A binder for the CTLH domain-containing protein from Aphanomyces faced a mixed surface, where aromatic and aliphatic side chains lay among charged and polar groups. Covering such a site means displacing water, at a cost that the new contacts must repay.

Target sequence: MLDDAEVIAENERALAAFAEGDRTAEALASHPALERILRQIHEVGILYYDWALVKVVVLAKVHAAIAAYDAVGPSTMPEEIDRTELFNIIQMRPSPPFTLQRLIEVLHHPTRYYRQSSKFLNAVHKLFEVSSAADTDDPRNPRLAISRRHRHNPSLRHLID

Starting minibinder, 80 residues: MLESELDIKKMTLNQLYQALRSSLELFGIDIENPSEDDFDLMDEIYVKVFSQYLKVDKVTIILYKDGDKKDFKIIPKNEQ

All structures and binding outcomes described here were computed, and none was measured. Each variant carried one swap in the binder and was compared with the incumbent, the best design up to that point.

M42->Q replaced a helix 2 methionine that rested against target R102. The prediction read as a probable large loss in affinity. No reliable bound arrangement emerged, so the value of the methionine's nonpolar contact could only be inferred.

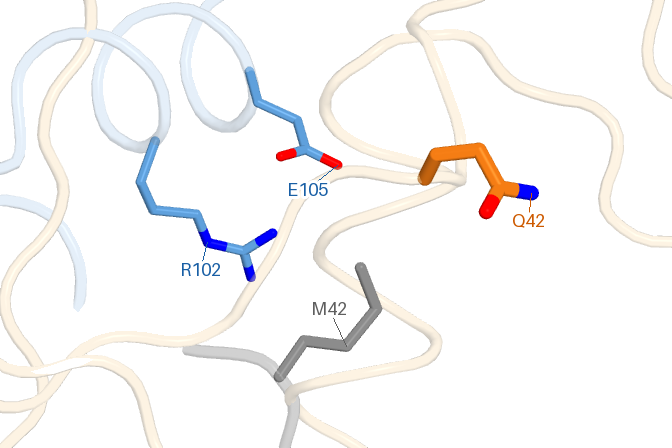
M42->Q overlaid on the incumbent's pose, with the old side chain gray, the new one orange, and target R102 and E105 blue. Dashes in these pictures mark polar contacts in a single prediction; the text counts only contacts that most of the models share.

L13->D put a carboxylate in helix 1, where leucine had touched target F98, R140 and P142. Modeling suggested that the binder lost much of its affinity. Aspartate only grazed target F98 and Q101, and binder L54 lost its backbone hydrogen bond to target R140. A short, charged group probably suited this nonpolar contact poorly.

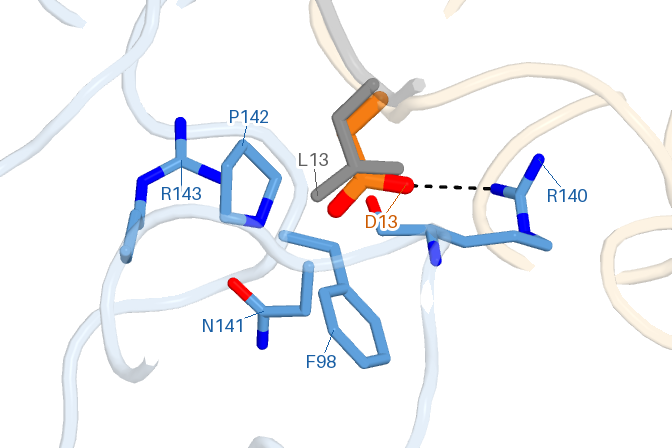
L13->D with target F98, R140 and P142.

D43->L exchanged the helix 2 aspartate that formed a salt bridge with target R102. The binder bearing it was predicted to underperform the incumbent by a wide margin. It could not be placed with confidence, plausibly because leucine offered the arginine no countercharge.

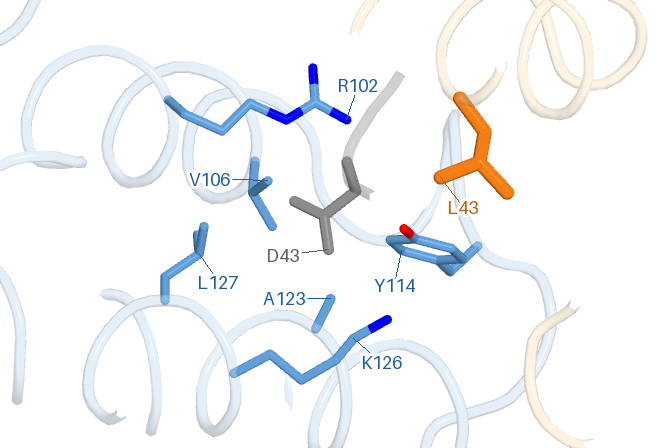
D43->L overlaid on the incumbent's pose, with target R102, Y114 and K126.

F50->V shortened a helix 2 side chain lying against target F98 and T99. Of the two designs, the better predicted binder was the incumbent. Valine still reached both residues but presumably covered them less fully than the ring had. Binder N14 also lost its hydrogen bond to the backbone of target V44.

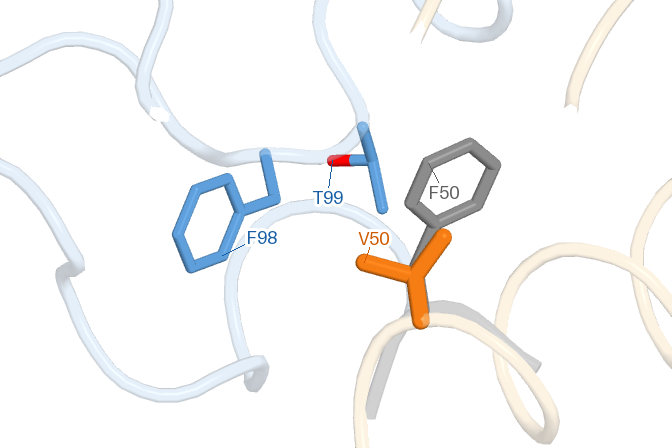
F50->V with target F98 and T99.

R21->M replaced the helix 1 arginine that was salt-bridged to target E105. Assessed against the target, the variant showed a large computed loss in affinity. Methionine made no lasting contact, probably because it had length but no group to pair with the carboxylate.

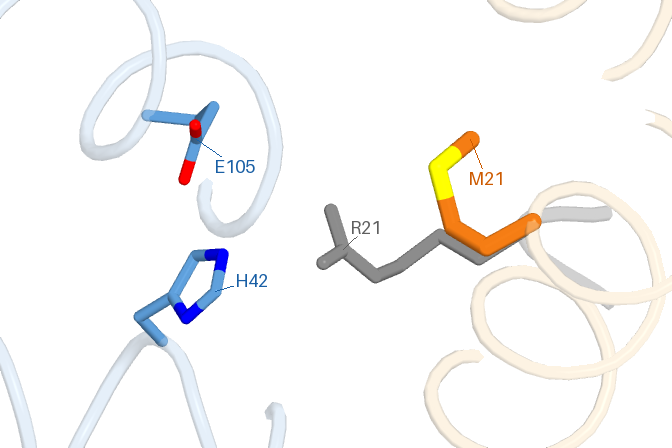
R21->M with target H42 and E105.

N14->Y enlarged a helix 1 asparagine that sat against target V44 and G45, hydrogen-bonding to the V44 backbone and to target Q101. The likely result, by prediction, was a steep drop in affinity. Tyrosine leaned on target E43 and V44 but made neither hydrogen bond, and its bulk apparently did not compensate.

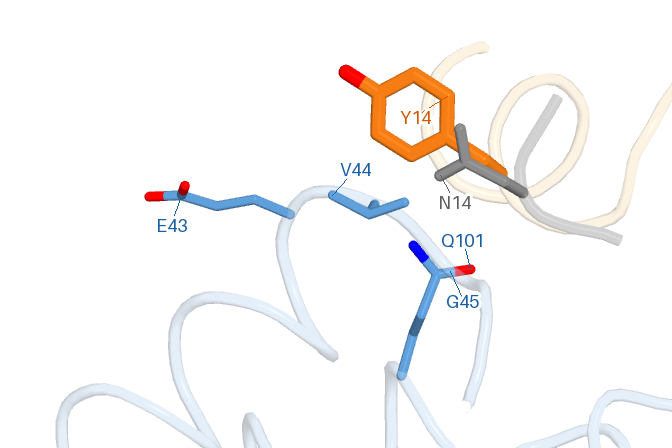
N14->Y with target E43, V44, G45 and Q101.

D43->Q substituted a neutral amide for the acid paired with target R102. Modeling suggested that affinity fell sharply. No dependable pose was found, and the result implied that polarity alone could not stand in for aspartate's charge and length.

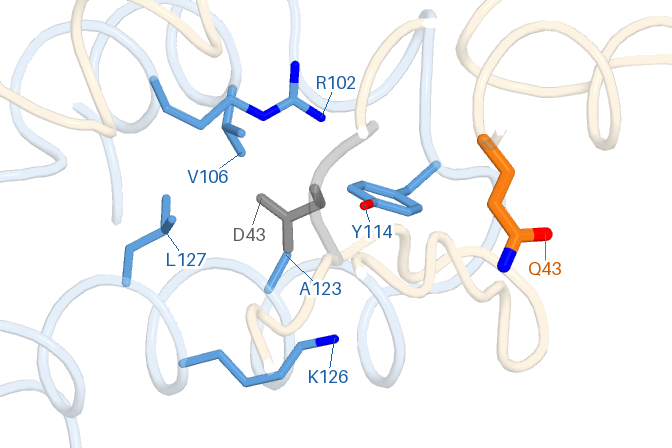
D43->Q overlaid on the incumbent's pose, with target R102, Y114 and K126.

N14->W placed an indole where asparagine had bonded to target Q101 and the V44 backbone. This binder fell far short of the incumbent in predicted affinity. Tryptophan retained contact with target V44 and G45 and hydrogen-bonded to the backbone of target E43, seemingly a poor substitute for the original bonds.

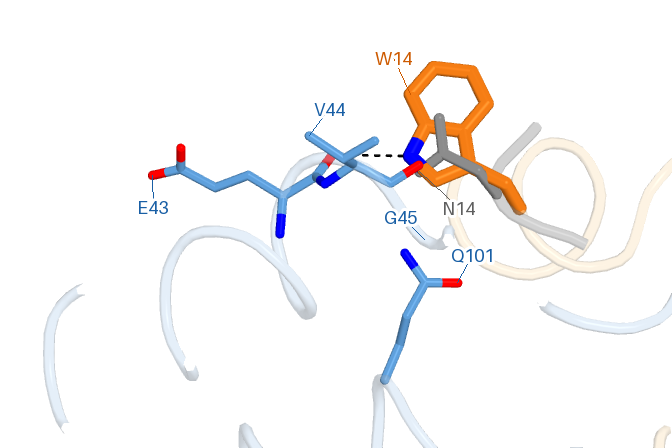
N14->W with target E43, V44, G45 and Q101.

P34->I changed a proline, in the loop between the helices, that lay against target Y113. Between incumbent and variant, the model strongly preferred the incumbent. Isoleucine found no stable partner, and binder N33 lost its hydrogen bond to target R112. Proline's rigid ring may have held the loop in a shape that presented both residues.

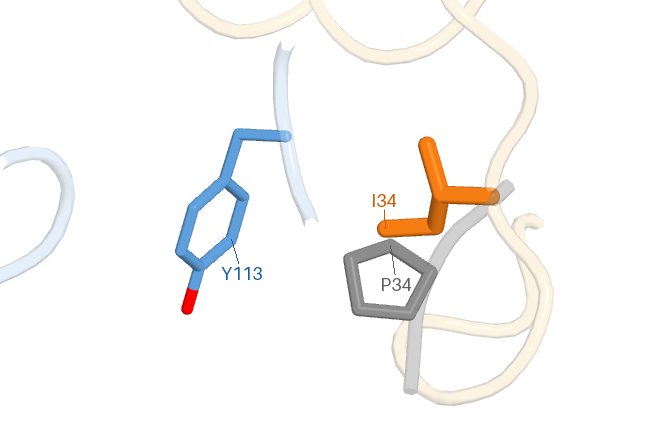
P34->I with target Y113.

D43->W introduced a bulky aromatic in place of the salt bridge to target R102. Evaluated against the target, it gave a large predicted loss in affinity. The binding geometry was uncertain, but the missing charge, perhaps compounded by crowding, was a plausible cause.

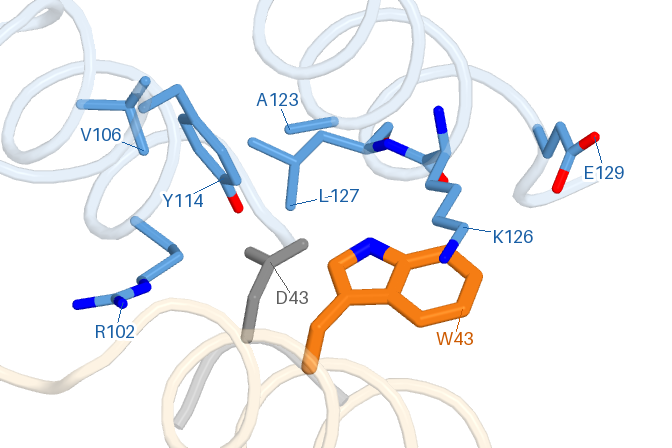
D43->W with target R102, Y114, K126 and L127.

N14->I set a branched hydrocarbon where the amide had engaged target V44, G45 and Q101. The calculation pointed to a probable heavy loss in affinity. Isoleucine stayed against target V44 and G45 without the hydrogen bonds. Contacts elsewhere were unchanged, strengthening the inference that those bonds mattered.

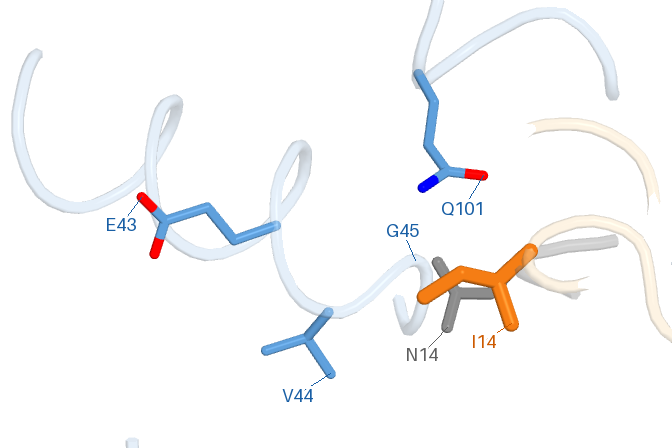
N14->I with target V44, G45 and Q101.

N14->V put a smaller hydrocarbon in place of the same asparagine, the partner of target V44 and Q101. Modeling suggested that the binder lost substantial affinity. Valine also touched target V44 and G45 without hydrogen bonding, so excess size alone seemed unlikely to explain the results at this position.

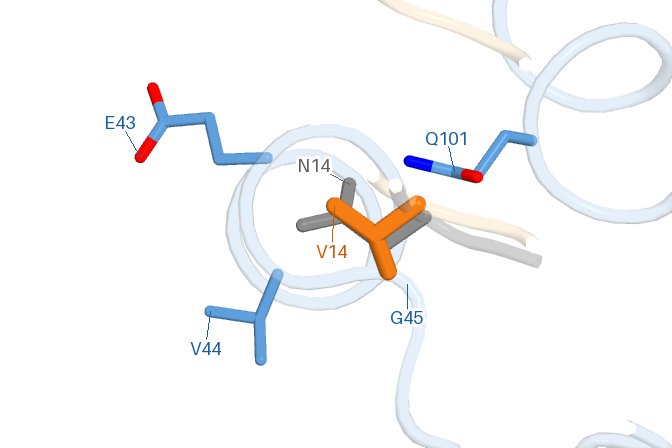
N14->V with target V44, G45 and Q101.

Y17->L removed a helix 1 tyrosine that hydrogen-bonded to target H42 and E105 while nestling against target H42, Q101 and R102. The resulting binder greatly underperformed the incumbent in the prediction. No trustworthy complex emerged, and leucine presumably replaced neither the hydroxyl nor the flat ring.

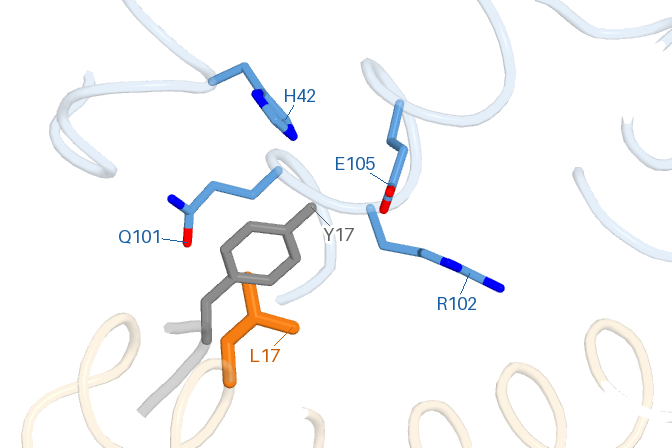
Y17->L with target H42, Q101, R102 and E105.

R21->H exchanged the arginine paired with target E105 for an imidazole. Neither design was the clearly better predicted binder, and the incumbent was retained. Histidine hydrogen-bonded to target E105, although binder I8 lost its backbone bond to target R140. Set beside the methionine result, this suggested that a polar link to the glutamate could suffice without a salt bridge.

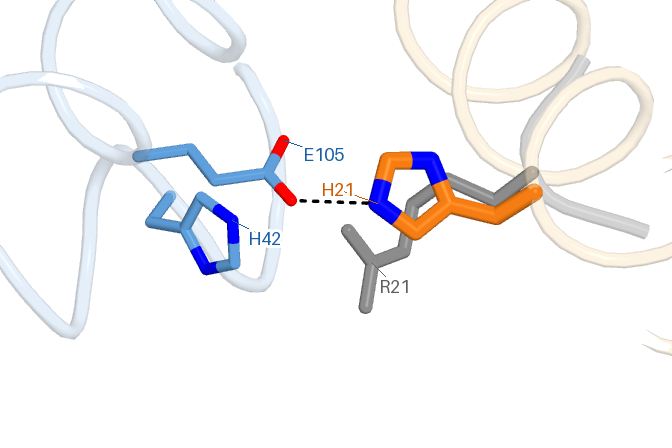
R21->H with target H42 and E105.

L54->P altered the loop after helix 2, where leucine touched target F98 and R140 and made a backbone hydrogen bond to the latter. Assessed against the target, the variant showed a large predicted gain in affinity and became the incumbent. Proline kept only the contact with target F98, which binder Y53 now joined, while binder L13 and S51 shed some contacts. Proline may have stiffened the loop in a shape that fitted the target's ring, though the contacts alone did not explain so large a gain.

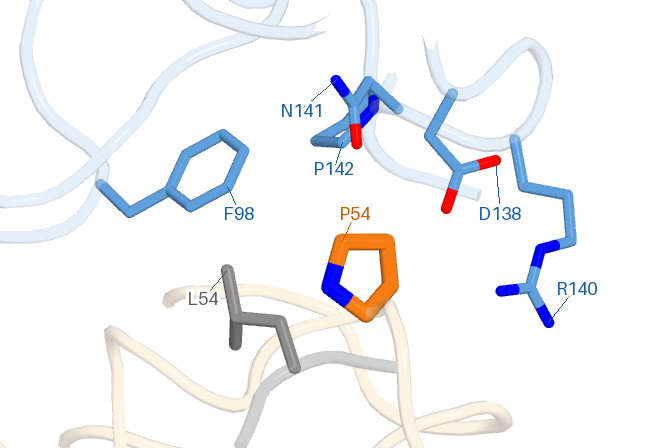
L54->P with target F98, D138 and R140.

V47->S, made with binder P54 in place, replaced a helix 2 valine resting on target K126. The prediction read as a probable severe loss in affinity. Serine scarcely reached the lysine, binder M42 parted from target R102, and binder Y53 and P54 left target F98. Valine's nonpolar bulk may have helped seat the whole helix and the following loop.

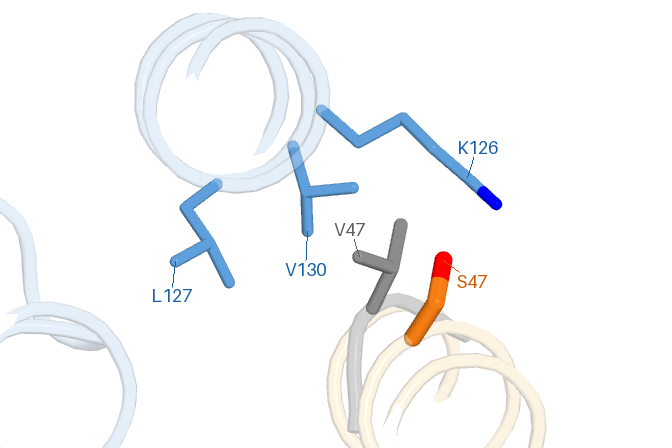
V47->S with target K126, L127 and V130.

D43->W was repeated on the P54 incumbent, whose aspartate both paired with target R102 and hydrogen-bonded to target Y114. The binder bearing it was computed to trail the incumbent badly. It again lacked a credible pose, suggesting that the altered loop had not relieved the need for aspartate.

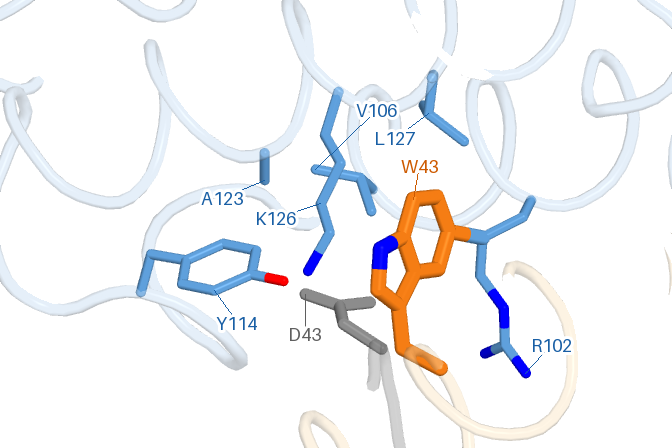
D43->W with target R102, V106, Y114 and K126.

F39->S removed a helix 2 ring that contacted target R102, V106, Y113 and Y114, at a position whose backbone hydrogen-bonded to that arginine. Of the two designs, the better predicted binder was the variant, which became the incumbent. Serine stayed against both target tyrosines, hydrogen-bonding to the Y113 backbone and, through its own backbone, to Y114. Binder E36 gained a bond to the backbone of target R115, and binder D43 added packing against target R102, although binder N33 lost its bond to target R112. The small hydroxyl side chain probably let this end of the helix settle into a better polar network.

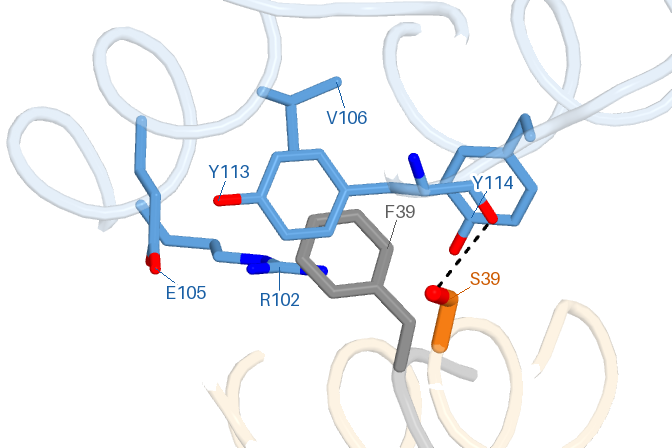
F39->S with target R102, V106, Y113 and Y114.

The best design overall carried L54->P + F39->S. It was predicted to bind far better than the start, and its interface was modeled with confidence.

Final sequence: MLESELDIKKMTLNQLYQALRSSLELFGIDIENPSEDDSDLMDEIYVKVFSQYPKVDKVTIILYKDGDKKDFKIIPKNEQ

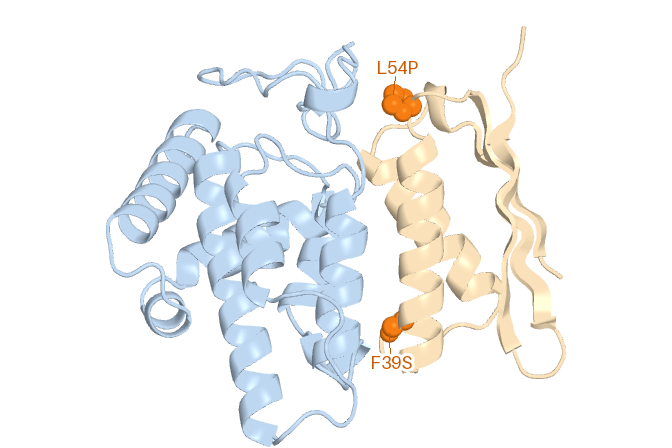
The final complex, with the target pale blue, the binder pale orange, and the side chains that differ from the start shown as orange spheres.

The predictions favored a binder with closely matched polar contacts supported by nonpolar packing. In helix 1, this meant the amide of N14 for target Q101, the phenol of Y17 for target H42 and E105, and a hydrogen-bond donor at position 21, arginine or histidine, for target E105. In helix 2, it meant the carboxylate of D43 for target R102 and Y114, and a small polar residue, serine, at position 39 beside the target's tyrosines.

Around these, the predictions preferred nonpolar binder residues: L13 and the ring of F50 against target F98, V47 against target K126, and methionine over glutamine at position 42. Proline was favored at binder loop positions 34 and 54, facing target Y113 and F98 respectively. The changes to avoid were trading the binder's polar groups at 14, 17, 21 or 43 for hydrophobic bulk, neutralizing D43, shrinking F50, or making positions 13, 42 or 47 polar.